# Side-chain swaps in a minibinder against a Spo0A C-terminal domain protein

The target is a sporulation initiation factor Spo0A C-terminal domain-containing protein from Eubacteriales, possibly a single domain of it.

Target sequence: MNNITLALQGIGVPAHVVGYEYLKSALSICMDNPKAVYSMTTGLYPAIAKTHGTTPSKVERGIRHAIEICWDRCDISTLASTFGPIVGAREKRPANSEFIAALAEQLRMEADANAN

Starting minibinder, 93 residues: MKKLPGMKLILKILGFEEDEEDYLAGLYLDFDDKDDVYEFVYKDKNGNIKYKRVKRSDVDLTDEILEEFYLNAPKQPEEEQEELFKEYLRFRQ

The two are predicted to dock like this:
Amino acid sequence: MNNITLALQGIGVPAHVVGYEYLKSALSICMDNPKAVYSMTTGLYPAIAKTHGTTPSKVERGIRHAIEICWDRCDISTLASTFGPIVGAREKRPANSEFIAALAEQLRMEADANAN
Amino acid sequence: MKKLPGMKLILKILGFEEDEEDYLAGLYLDFDDKDDVYEFVYKDKNGNIKYKRVKRSDVDLTDEILEEFYLNAPKQPEEEQEELFKEYLRFRQ
């Protein structure tokens, strides 16, 4: 089982919403290419949409919905430990790009620590 | 040269004239559900990075318009995309 699935489940992203699968793709792409998060609208959403046979706007909406669910349900300490104090302490949920960038970076850091 | 209708609307929202599309060096679009807004980060015609929030009640970016933008907007060089993204994060802090 890959670390992306464990991370999403650990922060409470439900596996049954379509955004879960879109987030797995987004994180996989961004872990392989850290700069992919810089092109959400013209790169990442279209690429995910092609993979899943859907549209970029549905990808955006599905990811946003999944983030809403986990942000409403996950406790503050888990969010702060995962996303850091700036993102994790916020009153509002992060933008899709903030969420994906932060989680991909944490997953890369964890992968590097484990490989040593 | 015909401009796509969704791109024309986005340019109008950002304050560009119809013949100024080539000055739009980069464009980042995201969504903030709490305030029900679209968030734009872009370079204006003078090269300055700008941040704009537009209420969804004020303008209707339909799924068709967003699809047109997502699929057909010109891709910026990676250095410009990185710069816009980093400025977007700063604007949101």

The site spans target helices and loops. It offers packing surfaces at Y38, Y45, P56 and A95, hydroxyls at T41, S57 and S97, and positive charges at R61, R64, K92 and R93. The binder meets it mainly with strand 1, the following loop, and helices 2 and 3.

All structures and binding effects here are computed predictions, not measurements. Each design is compared with the parent, the best design up to that point.

## D63L

Binder D63, in helix 2, forms a salt bridge with target R61. What happens with leucine there?

Predicted affinity falls, and the starting design stays the parent. No reliable bound arrangement emerges, plausibly because leucine cannot pair with arginine's charge.

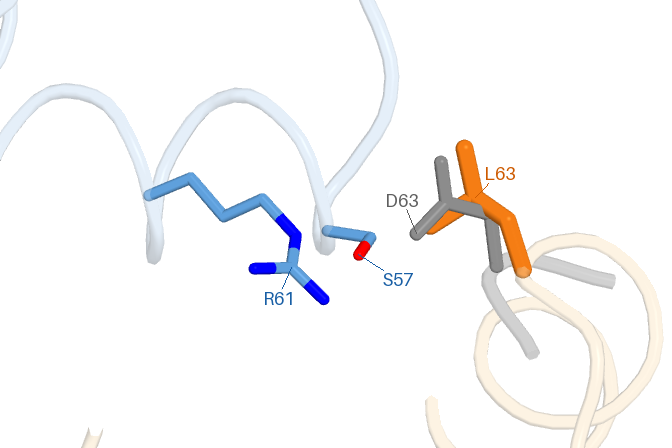
D63L near target S57 and R61, with the old side chain gray, the new one orange and target residues blue. Only one of the repeated predictions is pictured each time, with dashes for its possible hydrogen bonds; only those that persist from model to model count as bonds in the text.

## K34Y+E78Y+E82V

Binder loop residue K34 pairs with target E91. In helix 3, E78 grazes target K35 and E82 rests against target Y38. How does removing these charges play out?

The design underperforms in silico and is dropped. Its placement is uncertain; the lost salt bridge may matter, but no swap is isolated.

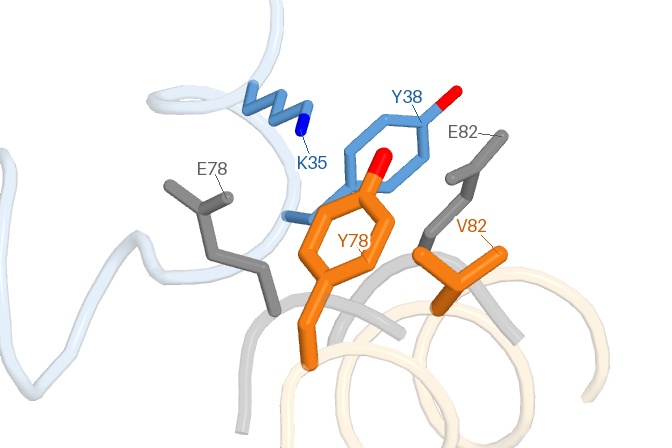
E78Y and E82V beside target K35 and Y38.

## F31Y

On binder strand 1, F31 lies against target E60 and R64. What does an added hydroxyl do?

It is expected to reduce affinity, so F31 stays. The complex is poorly defined, and one possibility is that this spot cannot accommodate a longer ring with a polar tip.

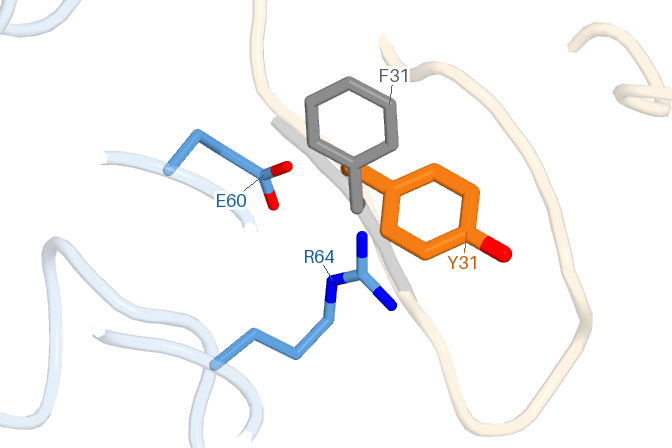
F31Y with target E60 and R64.

## D30E+E67D

Binder D30, on strand 1, hydrogen-bonds to target S97 but sits near the like-charged target E60. E67, in helix 2, touches target T55. What if one acid grows and the other shrinks?

Predicted affinity rises sharply, making this the parent. E30 keeps the S97 bond, adds one to that residue's backbone, reaches target A95 and escapes E60. D67 hydrogen-bonds to the side chain and backbone of target S57, which binder D63 now also touches. Better-placed carboxylates probably explain the gain, though each swap's share is unknown.

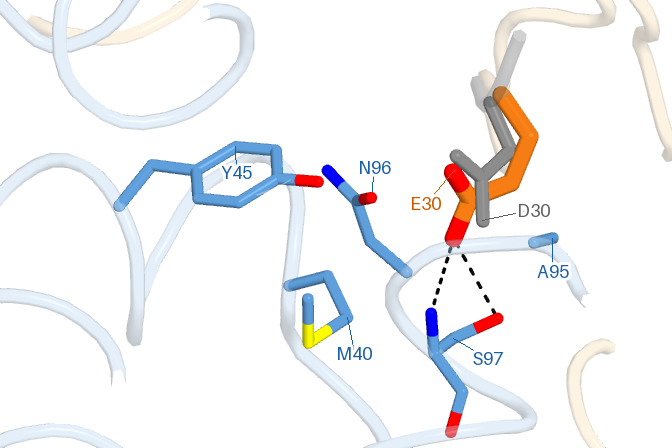
D30E among target M40, Y45, A95, N96 and S97.

## F69Y+F85Y

Binder F69, in helix 2, contacts target T41, while F85, in helix 3, covers target Y38, S97 and A101. How do tyrosines compare?

Predicted affinity is about the same, and the parent stands. Y69 adds a hydrogen bond to T41, and Y85 trades A101 for target V37, but binder E30 loses its bond to the S97 backbone. Gains and losses may cancel.

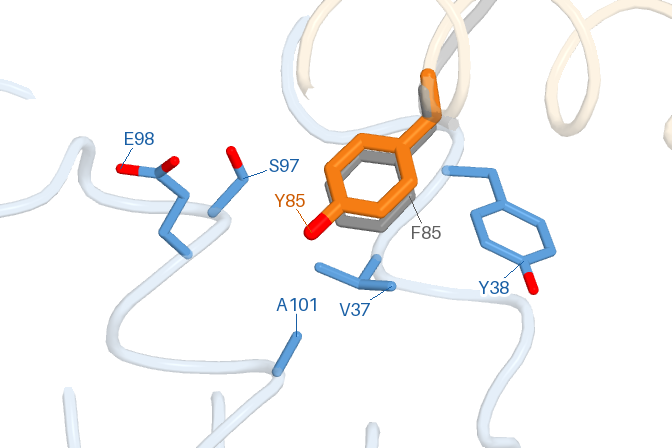
F85Y with target V37, Y38, S97, E98 and A101.

## Y28T+D67L

Binder Y28, on strand 1, leans on target Y38 and M40, and D67 bonds to target S57. What follows from threonine and leucine here?

Predicted affinity is far lower, and neither swap is kept. No dependable complex is modelled. Leucine cannot make the S57 hydrogen bonds, a likely cost, although Y28T may contribute.

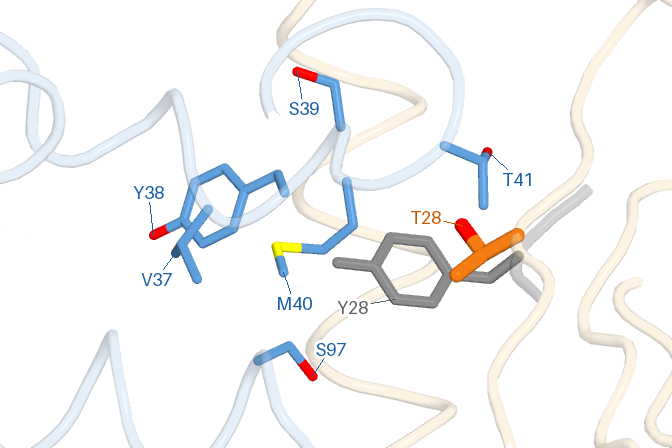
Y28T near target Y38, M40, T41 and S97.

## K34W+Y70N+Q81W

Binder Y70, in helix 2, nestles among target T41, Y45, P56 and S57. K34 skims target R93, and Q81, in helix 3, meets target Y38 and S39. What does redistributing the aromatic rings do?

This design badly underperforms in silico and is set aside. It finds no clear docking position. Asparagine probably leaves much of Y70's space empty, though either tryptophan could also interfere.

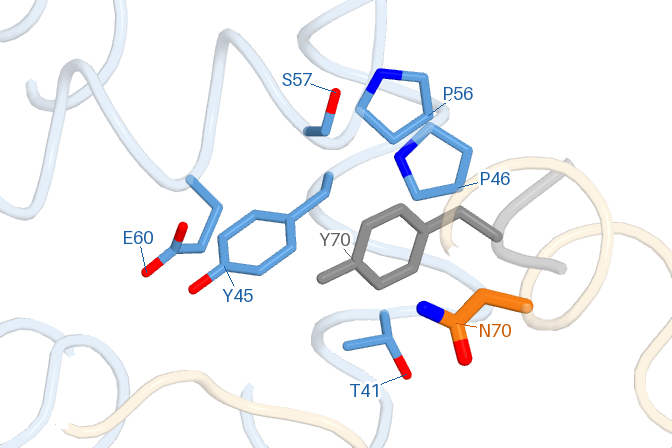
Y70N among target T41, Y45, P46, P56, S57 and E60.

## D67L+F69Y+E82F

Binder D67 bonds to target S57, F69 touches target T41, and E82 hydrogen-bonds to target Y38. How does this more hydrophobic combination fare?

Predicted affinity falls steeply, so the parent remains. The binding geometry is unresolved. Since F69Y is tolerated alongside F85Y, suspicion falls on losing the hydrogen-bonding acids.

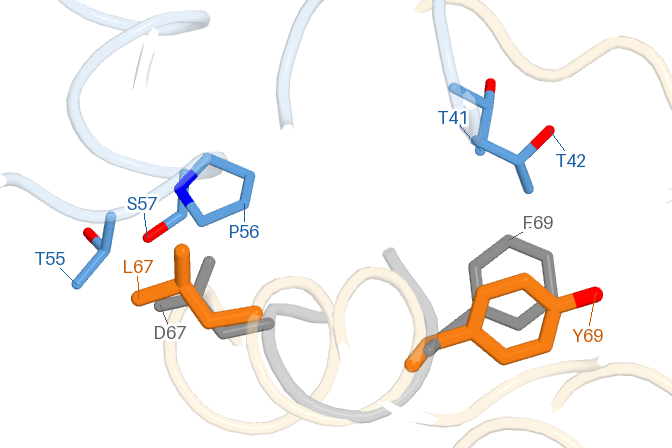
D67L and F69Y laid onto the parent's pose, near target T41, T42, T55, P56 and S57.

## L27V

Binder L27, on strand 1, has no lasting contact with the target. Does valine make a difference?

The swap is expected to enhance affinity and joins the parent. V27 makes no steady contact either, so contacts do not explain the result. Valine's preference for strands might help hold this segment in shape.

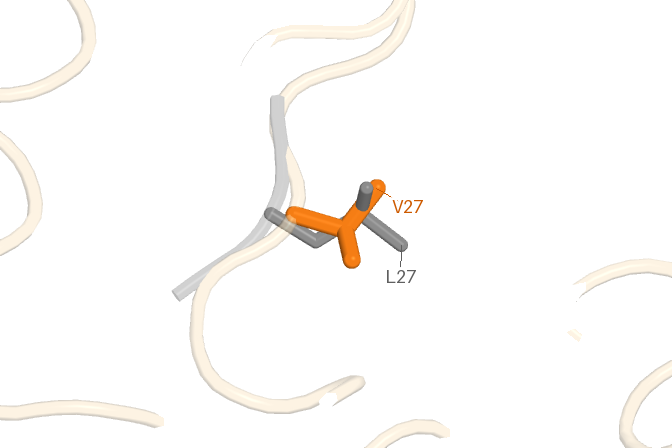
L27V, with no target residue close enough to show.

## L71F+K86V

Binder L71, in helix 2, sits against target P56, and K86, in helix 3, brushes target Y38. What comes of enlarging one and shortening the other?

Predicted affinity is lower, and both swaps are discarded. F71 still meets P56, while V86 has no steady contact. Hydrogen bonds from the binder's L29 backbone to target T41 and from E30 to the target S97 backbone disappear, suggesting a shifted fit.

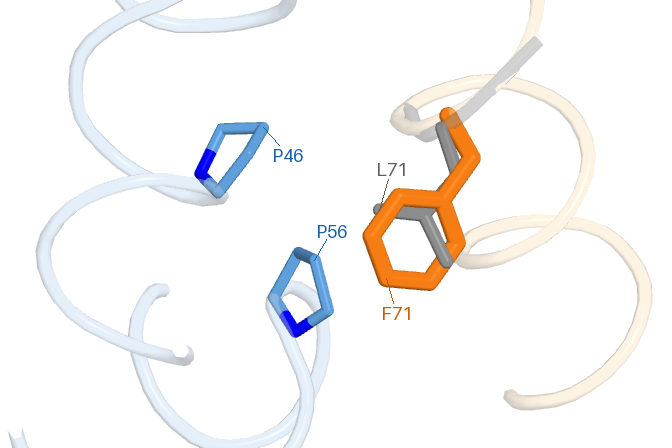
L71F beside target P46 and P56.

## Y28V

In this parent, binder Y28 touches target M40 and hydrogen-bonds to target S97. What happens when valine replaces the ring?

Predicted affinity holds roughly level, and the parent is retained. V28 loses steady contact and binder L29 loses its bond to target T41, but the F31 backbone gains one to target R93, which may compensate.

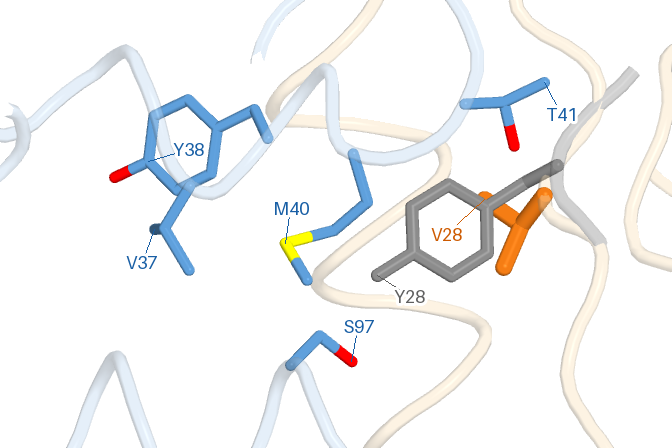
Y28V near target V37, Y38, M40, T41 and S97.

## D63Q+A73P

Binder D63 touches target S57 and pairs with target R61; loop residue A73 only just reaches target T42. How do an amide and a proline fare?

They are expected to reduce affinity greatly and are not kept. Q63 retains S57 but loses the salt bridge, and P73 settles against T42. The missing charge fits the D63L result, although proline may also distort the loop.

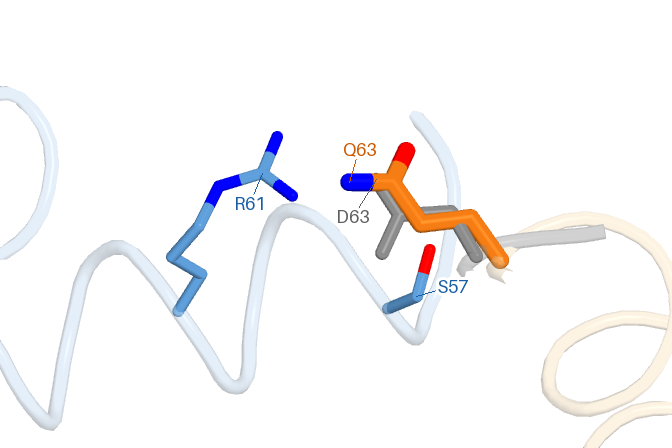
D63Q with target S57 and R61.

## L89V

Binder L89, in helix 3, rests on target E98. What does a shorter side chain change?

Predicted affinity is essentially unchanged, and L89 stays. Valine scarcely reaches E98, suggesting that this contact contributes little.

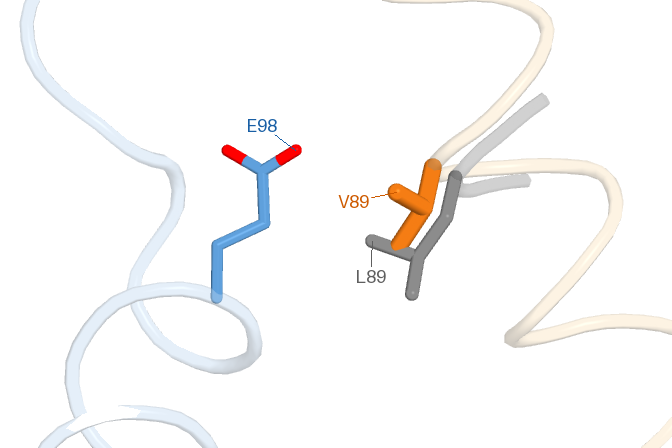
L89V beside target E98.

## L29I+D33S

The backbone of binder L29, on strand 1, bonds to target T41. Loop residue D33 forms salt bridges with target R64 and R93 but lies near acidic target E68. What do isoleucine and serine bring?

The pair underperforms in silico and is dropped. I29 preserves the backbone bond, S33 hydrogen-bonds to E68, and binder F31 loses contact with target E60. The new neutral bond probably cannot repay the lost salt bridges.

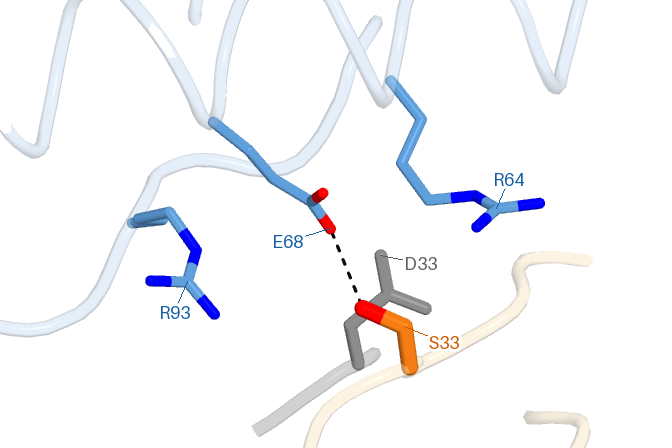
D33S among target R64, E68 and R93.

## F31Y+D67Q

Binder F31 lies against target E60 and R64, and D67 bonds to target S57. How do tyrosine and glutamine compare?

Predicted affinity is much lower, leaving the parent in place. The binder has no convincing placement. F31Y is already unfavorable alone, and glutamine, longer and uncharged, may fit S57 poorly.

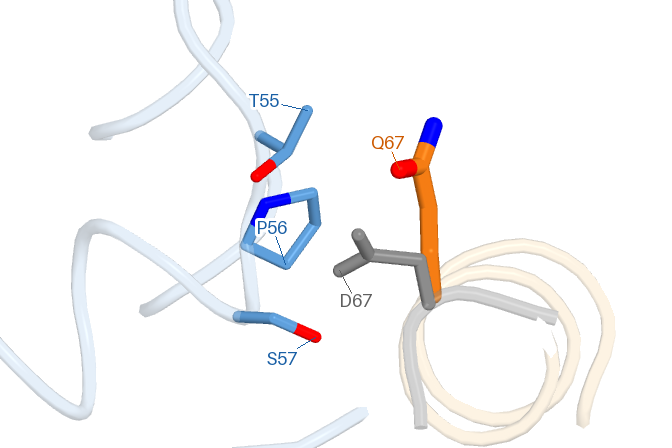
D67Q near target T55, P56 and S57.

## Y28D+E30Y+R92N

Binder Y28 and E30 both bond to target S97, and touch target M40 and A95 respectively. Binder R92, in helix 3, pairs with target E98 and bonds to the target R93 backbone, but sits near positive target K92. What results from swapping all three?

The design outperforms the parent in silico and replaces it. D28 hydrogen-bonds to the side chain and backbone of target T41, Y30 rests on A95, and N92 hydrogen-bonds to target K92. Binder E39 also gains a salt bridge to that lysine, while E78 and E79 reach target N33 and K35. Relieved repulsion and new polar contacts plausibly outweigh the lost bonds, but no single swap can be credited.

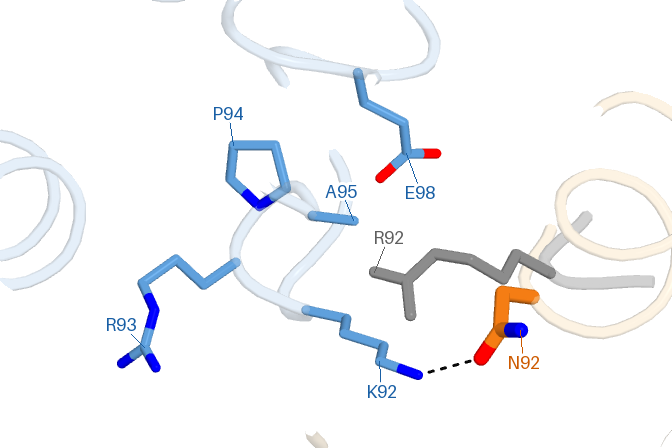
Binder swap R92N with target K92, R93, P94, A95 and E98.

## D33E+D63Y+F85H

Binder D33 pairs with target R64 and R93, D63 pairs with target R61, and F85 contacts target Y38, S97 and E98. What do a longer acid, a tyrosine and a histidine do?

Predicted affinity falls a long way, and the parent stays. No trustworthy complex emerges. Losing D63's charge is a recurring suspect, though the other swaps may add to the cost.

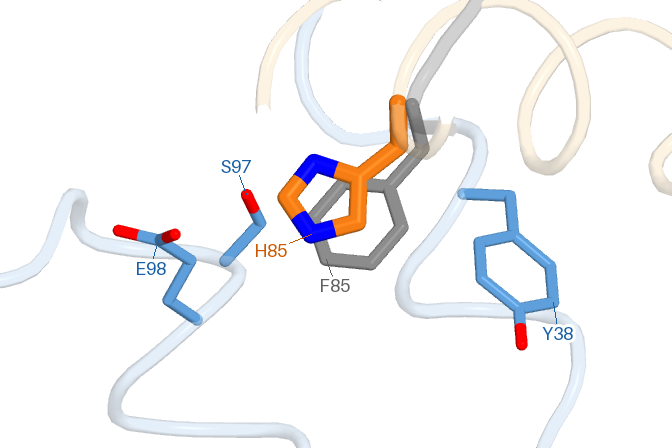
F85H laid onto the parent's pose, beside target Y38, S97 and E98.

## Y30L+Y70G+L89N

Binder Y30 touches target A95, L89 touches target E98, and Y70 spans target T41, Y45, P56, S57 and E60. What is the effect of leucine, glycine and asparagine at positions 30, 70 and 89?

The combination is expected to reduce affinity severely and is discarded. Its bound position is unclear. Glycine removes a broadly contacting ring and tends to weaken helices, making Y70G the likeliest cause, though it is not tested alone.

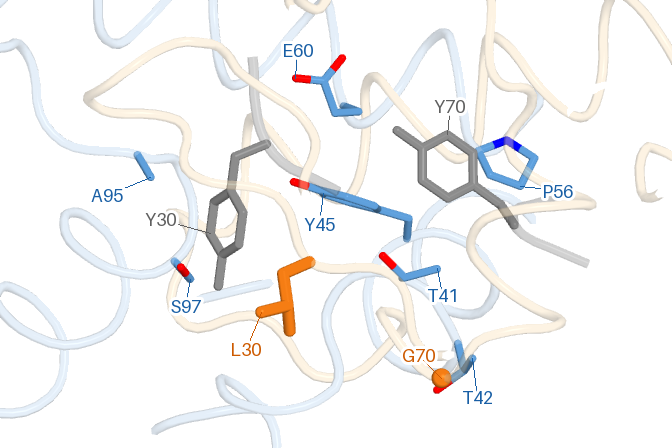
Y70G and Y30L laid onto the parent's pose, near target T41, Y45, P56, E60 and A95.

## D33S

Binder D33 still pairs with target R64 and R93. How does serine fare as the only swap?

Predicted affinity is far lower, so D33 stays. No well-defined complex remains, supporting the inference that the salt bridges matter. The penalty exceeds that of L29I+D33S, but the parents differ, so isoleucine cannot be credited with softening it.

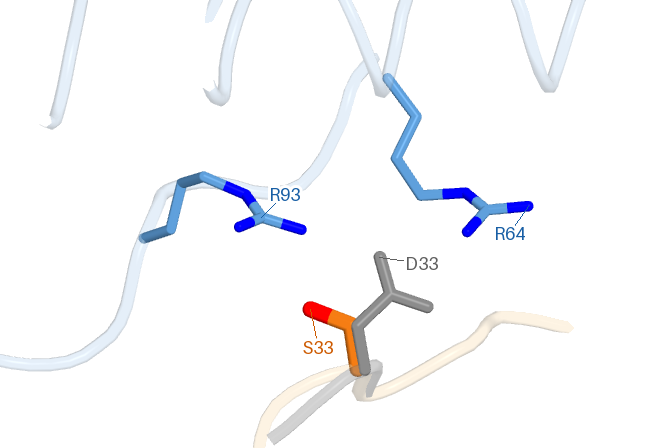
D33S laid onto the parent's pose, with target R64 and R93.

## What the predictions favor

The best design overall is the one made by Y28D+E30Y+R92N. Relative to the start it carries L27V+Y28D+D30Y+E67D+R92N, with far higher predicted affinity and a confidently modelled interface.

Final sequence: MKKLPGMKLILKILGFEEDEEDYLAGVDLYFDDKDDVYEFVYKDKNGNIKYKRVKRSDVDLTDEILDEFYLNAPKQPEEEQEELFKEYLRFNQ

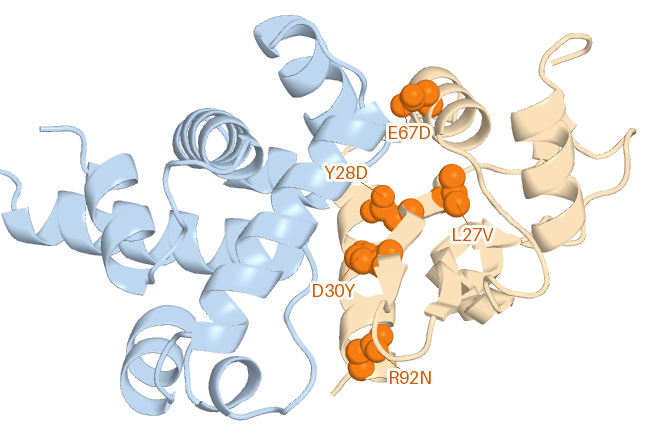
The final complex, with the target pale blue, the binder pale orange and side chains that differ from the start as orange spheres.

The predictions favor acids facing the target's arginines: binder D33 for R64 and R93, and binder D63 for R61. They also favor short polar side chains, with binder D67 bonding to target S57, D28 to target T41, and neutral N92 to target K92, although each of these arrives with other swaps.

For packing, the favored binder keeps phenylalanine at 31, tyrosine at 70 against target Y45 and P56, and a large aromatic at 85 against target Y38. Valine is preferred to leucine at 27 despite making no steady contact. Y28V, L89V and F69Y+F85Y are each tolerated in their parents.

The changes to avoid, on these predictions, are neutralizing binder positions 33 or 63 and adding a hydroxyl to F31. Combined swaps also argue against leucine or glutamine at 67 and against a small residue at 70.